# Side-chain swaps in a nanobody against a bacterial DUF4178 protein

An aspartate in a helical stretch, with other aspartates close on either side, gives this site its acidic character. The target is a bacterial DUF4178 domain-containing protein, and the binder is a nanobody. Every structure and outcome here comes from a model's prediction, and none from an experiment.

Target sequence: MKITRSFGEYFKYSLHDAKVQKIEYTDGNLIFTLDYIFSYDNGDEQTHKAKIVFEKCDIDDLEIFVFDSTILDTFTGKRIELPQYKQEYSESEFEVITETYNWGRAVLKGWLWTEGNPVHCIMNIYFTGDMVYVIE

Starting nanobody: EVQLVESGGGVVQPGGSLRLSCAASGFIFSYARMYWYRQAAGIERELIATIYSDGSADYVDSVKGRFTISRDNSENTMYLQMNSLRAEDTGLYYCARIRRSRPDNSYWGQGTLVTVSS

Numbering runs sequentially along each chain, without an antibody scheme. That central aspartate is target Asp60, which initially pairs with binder Arg97, while binder Arg33 and Arg100 pair with target Asp58 and Asp61. Each round modifies the best design so far, called the reference.

## Round 1: Y31M and R100N

Y31M with R100N likely makes a much looser binder than the reference. Binder Tyr31 originally rests against target Tyr25, Ile59 and Pro83, and binder Arg100 forms salt bridges with target Asp58 and Asp61. The variant cannot be placed reliably, so the cost of losing ring and charge is an inference. Neither swap is kept.

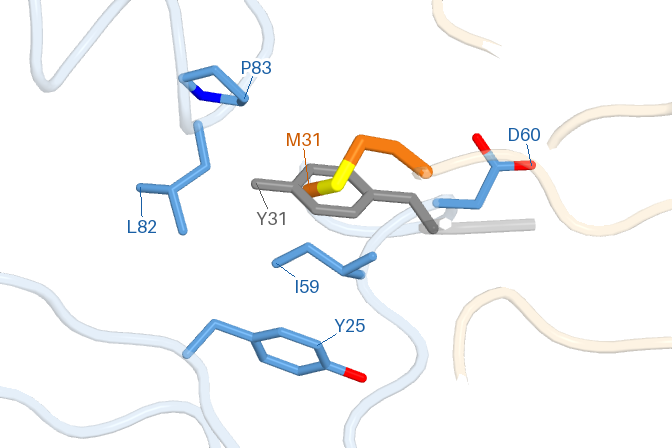
Y31M near target Tyr25, Ile59 and Pro83, with the old side chain gray, the new orange and target residues blue. Here and below, any dashes link polar atoms that lie close in one sampled model; the text counts only contacts that most of the models share.

## Round 2: R33Y and S101R

In the predictions, R33Y with S101R appears neutral for binding. Binder Tyr33 trades arginine's salt bridges for packing against target Asp58 and a hydrogen bond to its backbone. Binder Arg101 still touches target Asp61 and Tyr126 but lacks serine's hydrogen bonds. Gains and losses may cancel, and the reference stands.

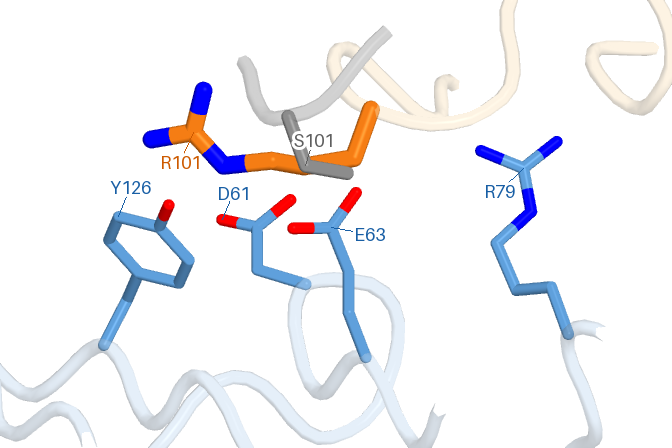
S101R beside target Asp61, Glu63 and Tyr126.

## Round 3: S53R and R99K

Predicted affinity with S53R and R99K falls far below the reference's. Beforehand, binder Ser53 hydrogen-bonds to target Tyr25, and binder Arg99 engages target Asp60 and Glu81. No dependable complex emerges afterward, though arginine may be too bulky for serine's place. Both swaps are dropped.

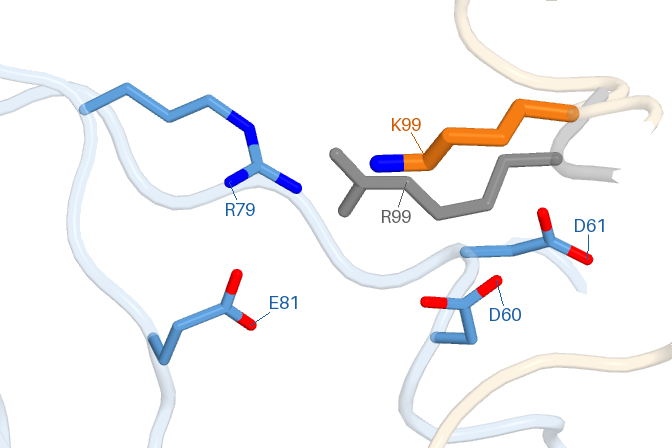
R99K near target Asp60, Arg79 and Glu81.

## Round 4: R99K and S101T

R99K with S101T is expected to leave the binder about equally potent. Binder Lys99 forms salt bridges with target Asp60 and Glu81, while binder Thr101 meets target Glu63 and Tyr126 but gives up the hydrogen bonds to Asp61. The reference stays. Lysine's tolerance here casts suspicion on S53R in round 3.

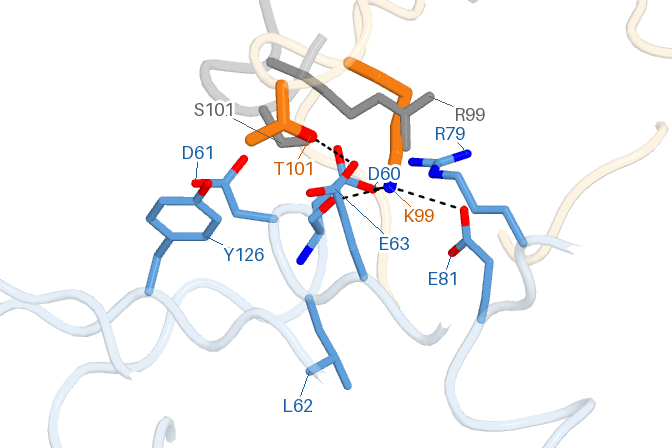
S101T and R99K among target Asp60, Glu63, Glu81 and Tyr126.

## Round 5: R99P and R100K

R99P with R100K is predicted to be detrimental to binding. The outgoing binder arginines engage target Asp58, Asp60, Asp61 and Glu81, and the variant has no trustworthy placement. Proline may constrain CDR3, and lysine keeps arginine's charge without its spread of hydrogen-bond donors. Neither carries forward.

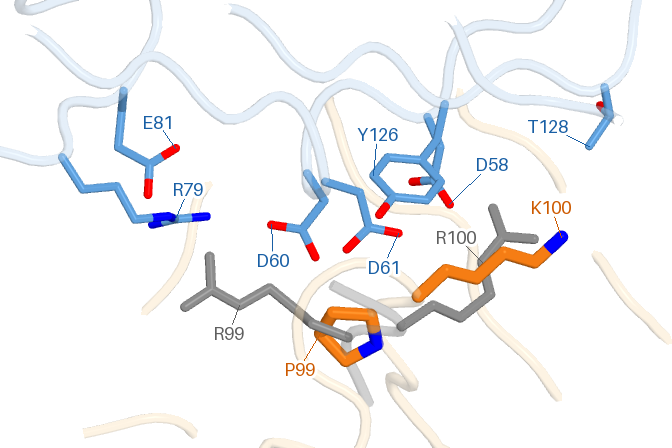
R100K and R99P near target Asp58, Asp60 and Asp61.

## Round 6: I28P and Y31F

Following I28P and Y31F, modelled binding is about as strong as before. Binder Pro28 loses isoleucine's contact with target Glu81 and Pro83, and binder Phe31 holds target Ile59 and Pro83 but leaves Tyr25. That packing may be dispensable, or offset by a new salt bridge from binder Arg99 to target Asp60. The reference is unchanged.

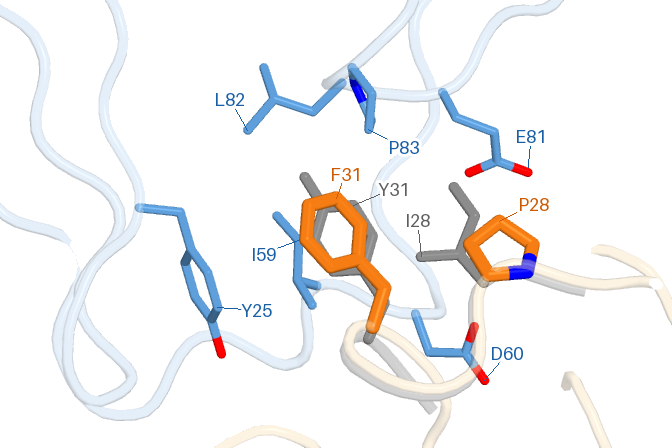
Y31F and I28P beside target Ile59, Glu81 and Pro83.

## Round 7: R99D and S101Y

R99D with S101Y is predicted to make the binder neither tighter nor looser. Binder Asp99 abandons target Asp60 and Glu81, while binder Tyr101 hydrogen-bonds to target Glu63 and leans on Arg79. The nanobody shifts, bringing its Tyr52 and Ser53 to target Asp58, which may compensate. The swaps are not retained.

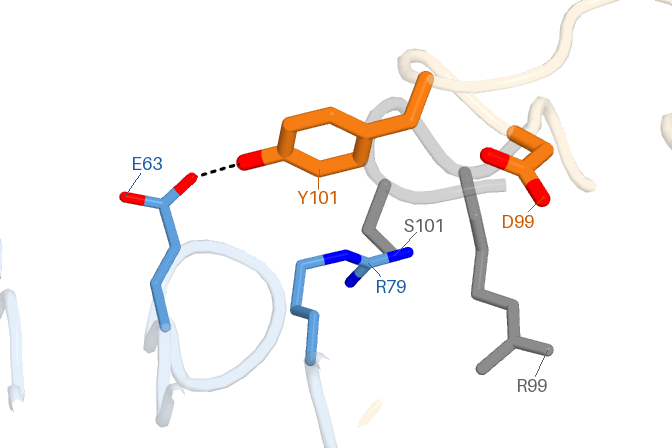
S101Y and R99D with target Glu63 and Arg79, the old binder overlaid on the new pose.

## Round 8: Y31N and R33N

As computed, Y31N with R33N appears to boost binding. Binder Asn31 keeps only target Ile59 of tyrosine's partners. Binder Asn33 exchanges salt bridges for a hydrogen bond to the backbone of target Lys56, while its own backbone bonds to target Asp58.

The nanobody resettles, its Tyr52 meeting target Lys56 and Thr128 and its Ser53 bonding to the backbone of target Cys57. Shorter side chains may permit this seating. The pair becomes the reference.

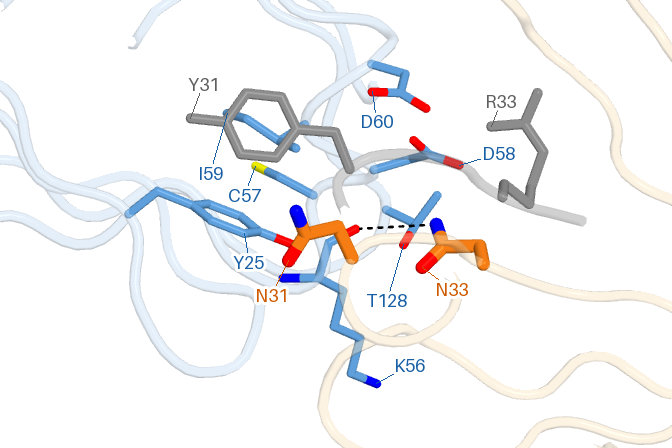
Y31N and R33N beside target Lys56, Asp58 and Ile59.

## Round 9: N33R and S53A

The predicted affinity conferred by N33R and S53A trails the reference's. Binder Arg33 regains salt bridges with target Asp58 and Asp61, but the pose moves and binder Tyr52 leaves target Lys56 and Thr128. Binder Ala53, without a hydroxyl, loses the bond to target Cys57 and only grazes Tyr25 and Ile59. Charge pairing apparently does not repay the lost CDR2 contacts, and both swaps go.

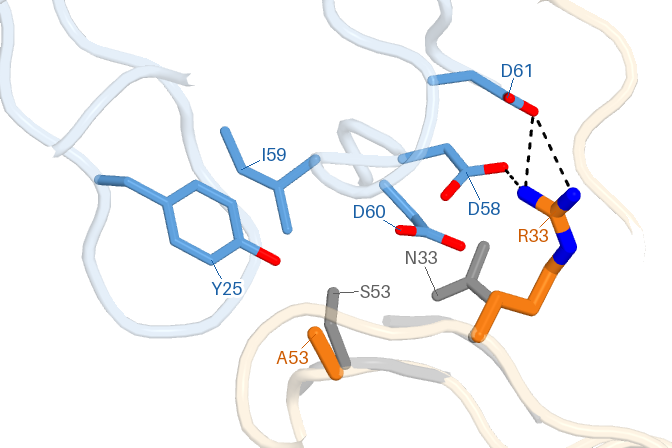
N33R and S53A with target Tyr25, Asp58 and Asp61, the old binder overlaid on the new pose.

## Round 10: N31Y and S53V

N31Y with S53V is expected to render the binder less potent. Binder Tyr31 adds contact with target Tyr25 and a backbone hydrogen bond with Ile59. Binder Val53 trades the bond to target Cys57 for packing against Gly28 and Lys56. These contacts do not clearly explain the decline. The reference holds.

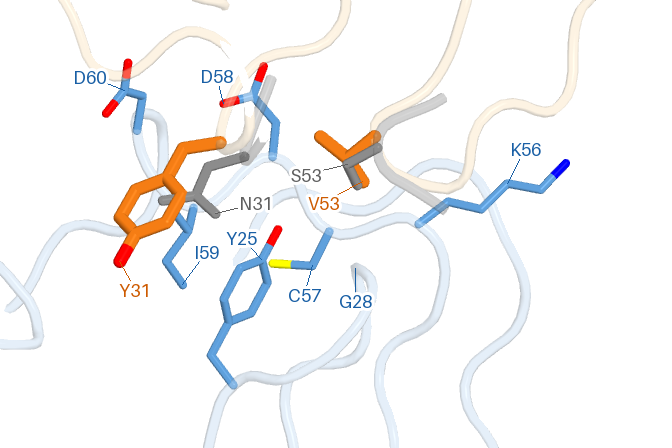
N31Y and S53V near target Tyr25, Gly28, Lys56 and Ile59.

## Round 11: N31Y and S106N

N31Y with S106N is likely detrimental to modelled binding. Binder Tyr31 reaches target Pro83, the nanobody shifts, and its Tyr52 parts from target Lys56 and Thr128. Binder position 106 makes no lasting contact in either form, so the bulky tyrosine, shared with round 10, is the likelier cause. Neither swap stays.

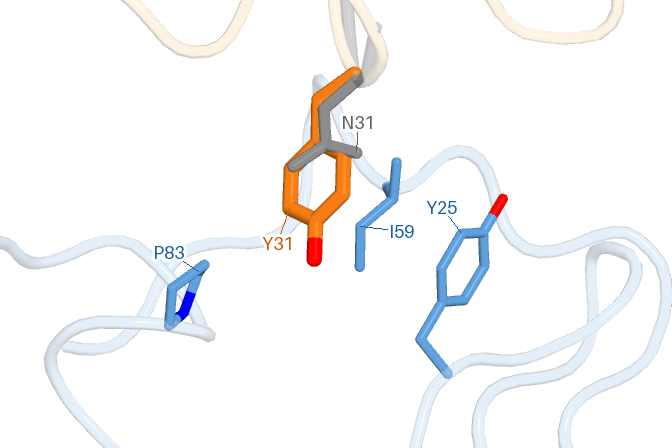
N31Y with target Tyr25, Ile59 and Pro83, the old binder overlaid on the new pose.

## Round 12: S53V and R97K

S53V with R97K is predicted to make a tighter binder. Binder Val53 gives up the hydrogen bond to target Cys57 and settles against Gly28, whose lack of a side chain may leave room for a small branched group. Binder Lys97 preserves the salt bridges to target Asp58 and Asp60 and adds packing against Asp60. Both enter the reference, with the credit unresolved.

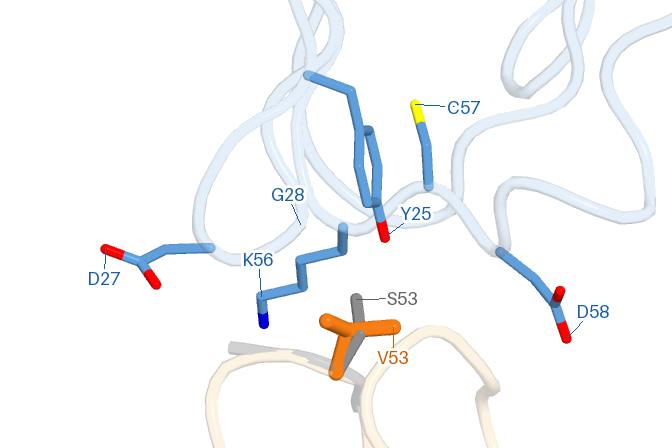
S53V beside target Gly28, Lys56 and Cys57.

## Round 13: N33H and S56D

By prediction, N33H with S56D appears to strengthen binding. Binder His33 keeps asparagine's contacts with target Asp58, lies against target Lys56, and hydrogen-bonds to that lysine's backbone and to target Thr128. Binder Asp56 turns serine's hydrogen bond with target Lys56 into a salt bridge. A polar ring and a complementary charge plausibly suit this patch, and both join the reference.

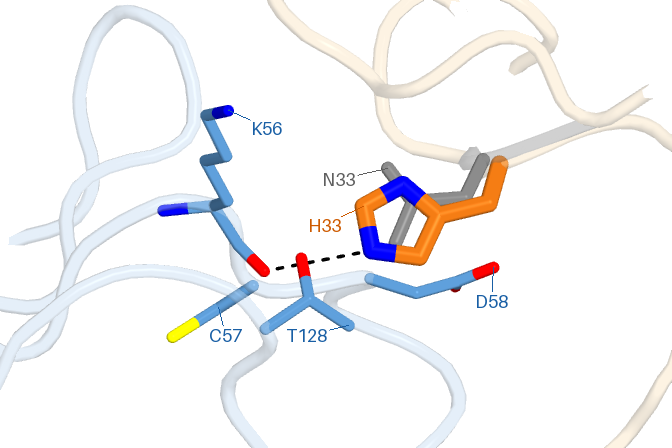
N33H among target Lys56, Asp58 and Thr128.

## Round 14: Y52R and R100G

Computed affinity with Y52R and R100G lags far behind the reference's. There, binder Tyr52 touches target Thr128, while binder Arg100 hydrogen-bonds to the backbone of target Trp103 and Gly104 and rests on Tyr126. The variant yields no reliable arrangement. Glycine removes that reach, and binder Arg52 might repel target Lys56. Both are discarded.

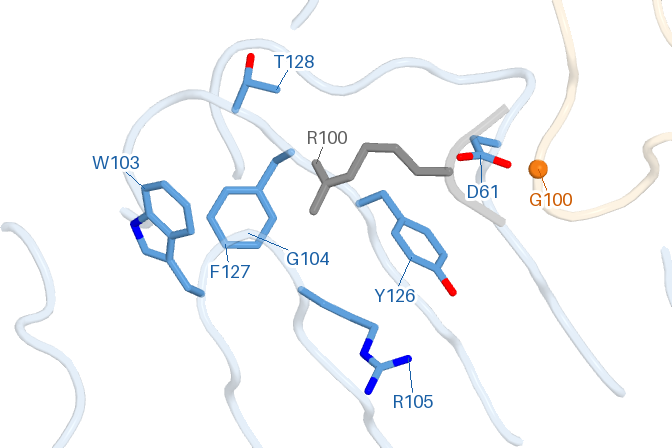
R100G near target Trp103, Gly104 and Tyr126.

## Round 15: V53P and K97R

V53P with K97R is expected to leave the binder far less potent. Binder Arg97 reproduces lysine's contacts, whereas binder Pro53 keeps target Gly28 but loses Lys56 and Cys57. Binder Asp54 and Asp56 also stop packing against target Lys56, suggesting that proline distorts CDR2. The reference remains.

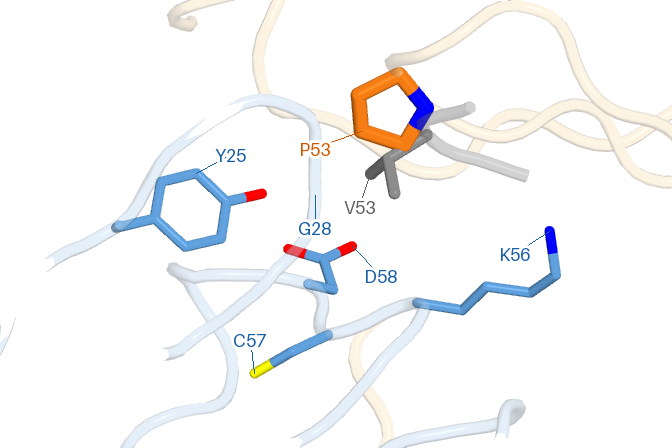
V53P beside target Gly28, Lys56 and Cys57.

## Round 16: R100F and S101N

R100F with S101N is predicted to be strongly detrimental. Binder Phe100 still meets target Asp61 and Tyr126, but its ring cannot hydrogen-bond to target Trp103 and Gly104. Binder Asn101 bonds to the backbone of target Asp60, giving up serine's bonds to Asp61 and contact with Tyr126. Lost polar anchoring may explain the drop, and neither swap is kept.

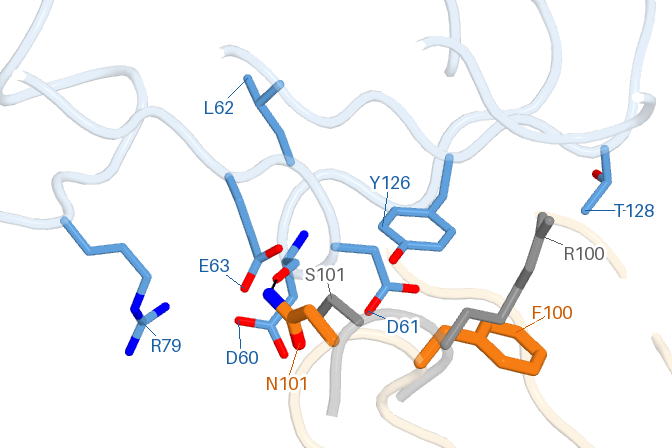
S101N and R100F near target Asp60, Asp61 and Tyr126.

## Round 17: V53K and K97D

Following V53K and K97D, the nanobody is predicted to bind far more weakly, with no credible pose. Judging from the old contacts, binder Lys53 would bring a positive charge beside target Lys56, and binder Asp97 would face lysine's former partners, target Asp58 and Asp60. Either repulsion could matter. Both swaps are set aside.

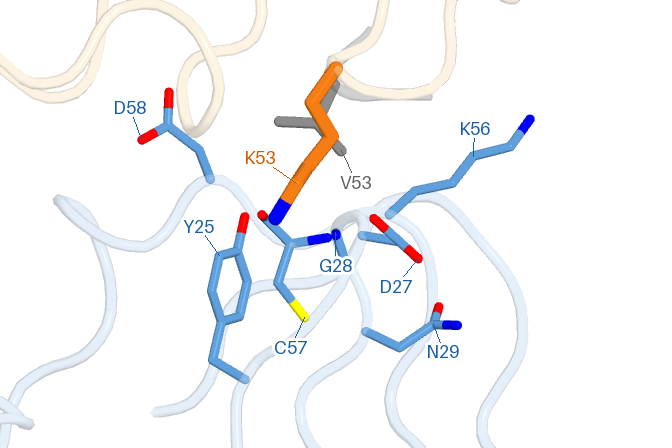
V53K with target Gly28, Lys56 and Cys57, the variant overlaid on the earlier pose.

## Round 18: H33F and D56S

H33F with D56S makes a much looser binder in the model. Binder Phe33 covers target Lys56, Cys57, Asp58 and Thr128 but lacks histidine's side-chain hydrogen bonds. Binder Ser56 loses the salt bridge and merely brushes target Lys56, from which binder Val53 and Asp54 also withdraw. Packing alone seems insufficient here, and the reference is retained.

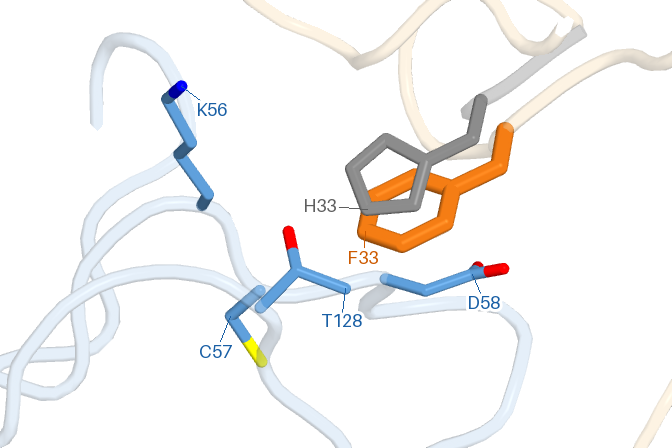
H33F among target Lys56, Asp58 and Thr128.

## The resulting design

The best design overall comes from round 13 and carries Y31N, R33H, S53V, S56D and R97K. Its predicted binding is far better than the start's, and its interface is modelled with confidence.

Final nanobody: EVQLVESGGGVVQPGGSLRLSCAASGFIFSNAHMYWYRQAAGIERELIATIYVDGDADYVDSVKGRFTISRDNSENTMYLQMNSLRAEDTGLYYCAKIRRSRPDNSYWGQGTLVTVSS

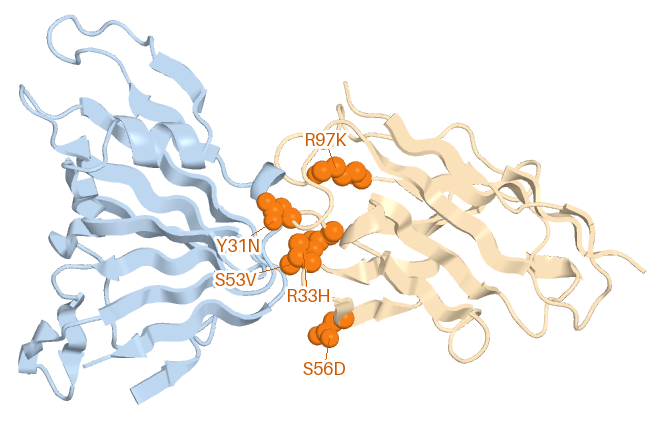
The whole final complex, target pale blue and binder pale orange, with side chains that differ from the start as orange spheres.

## What the target wants

At the target's aspartates, the predictions favor positive charge from CDR3, with binder Lys97 bridging to target Asp58 and Asp60. They also favor binder Arg100, which reaches the backbone of target Trp103 and Gly104. Every variant replacing it fares worse, although always alongside another swap. Binder positions 99 and 101 look more forgiving, at least in the starting design.

Along target Lys56 to Ile59, the predictions favor close fit and hydrogen bonding: a small polar binder Asn31, a polar ring in His33, Tyr52 against target Thr128, a compact Val53, and an acidic binder Asp56 opposite target Lys56.

Because the swaps come in pairs, individual preferences remain inferences. The predictions argue against proline or long cations at binder position 53, an acid at 97, stripping the polar groups from 33 and 56, and restoring Tyr31 or Arg33 once CDR2 is seated against target Lys56.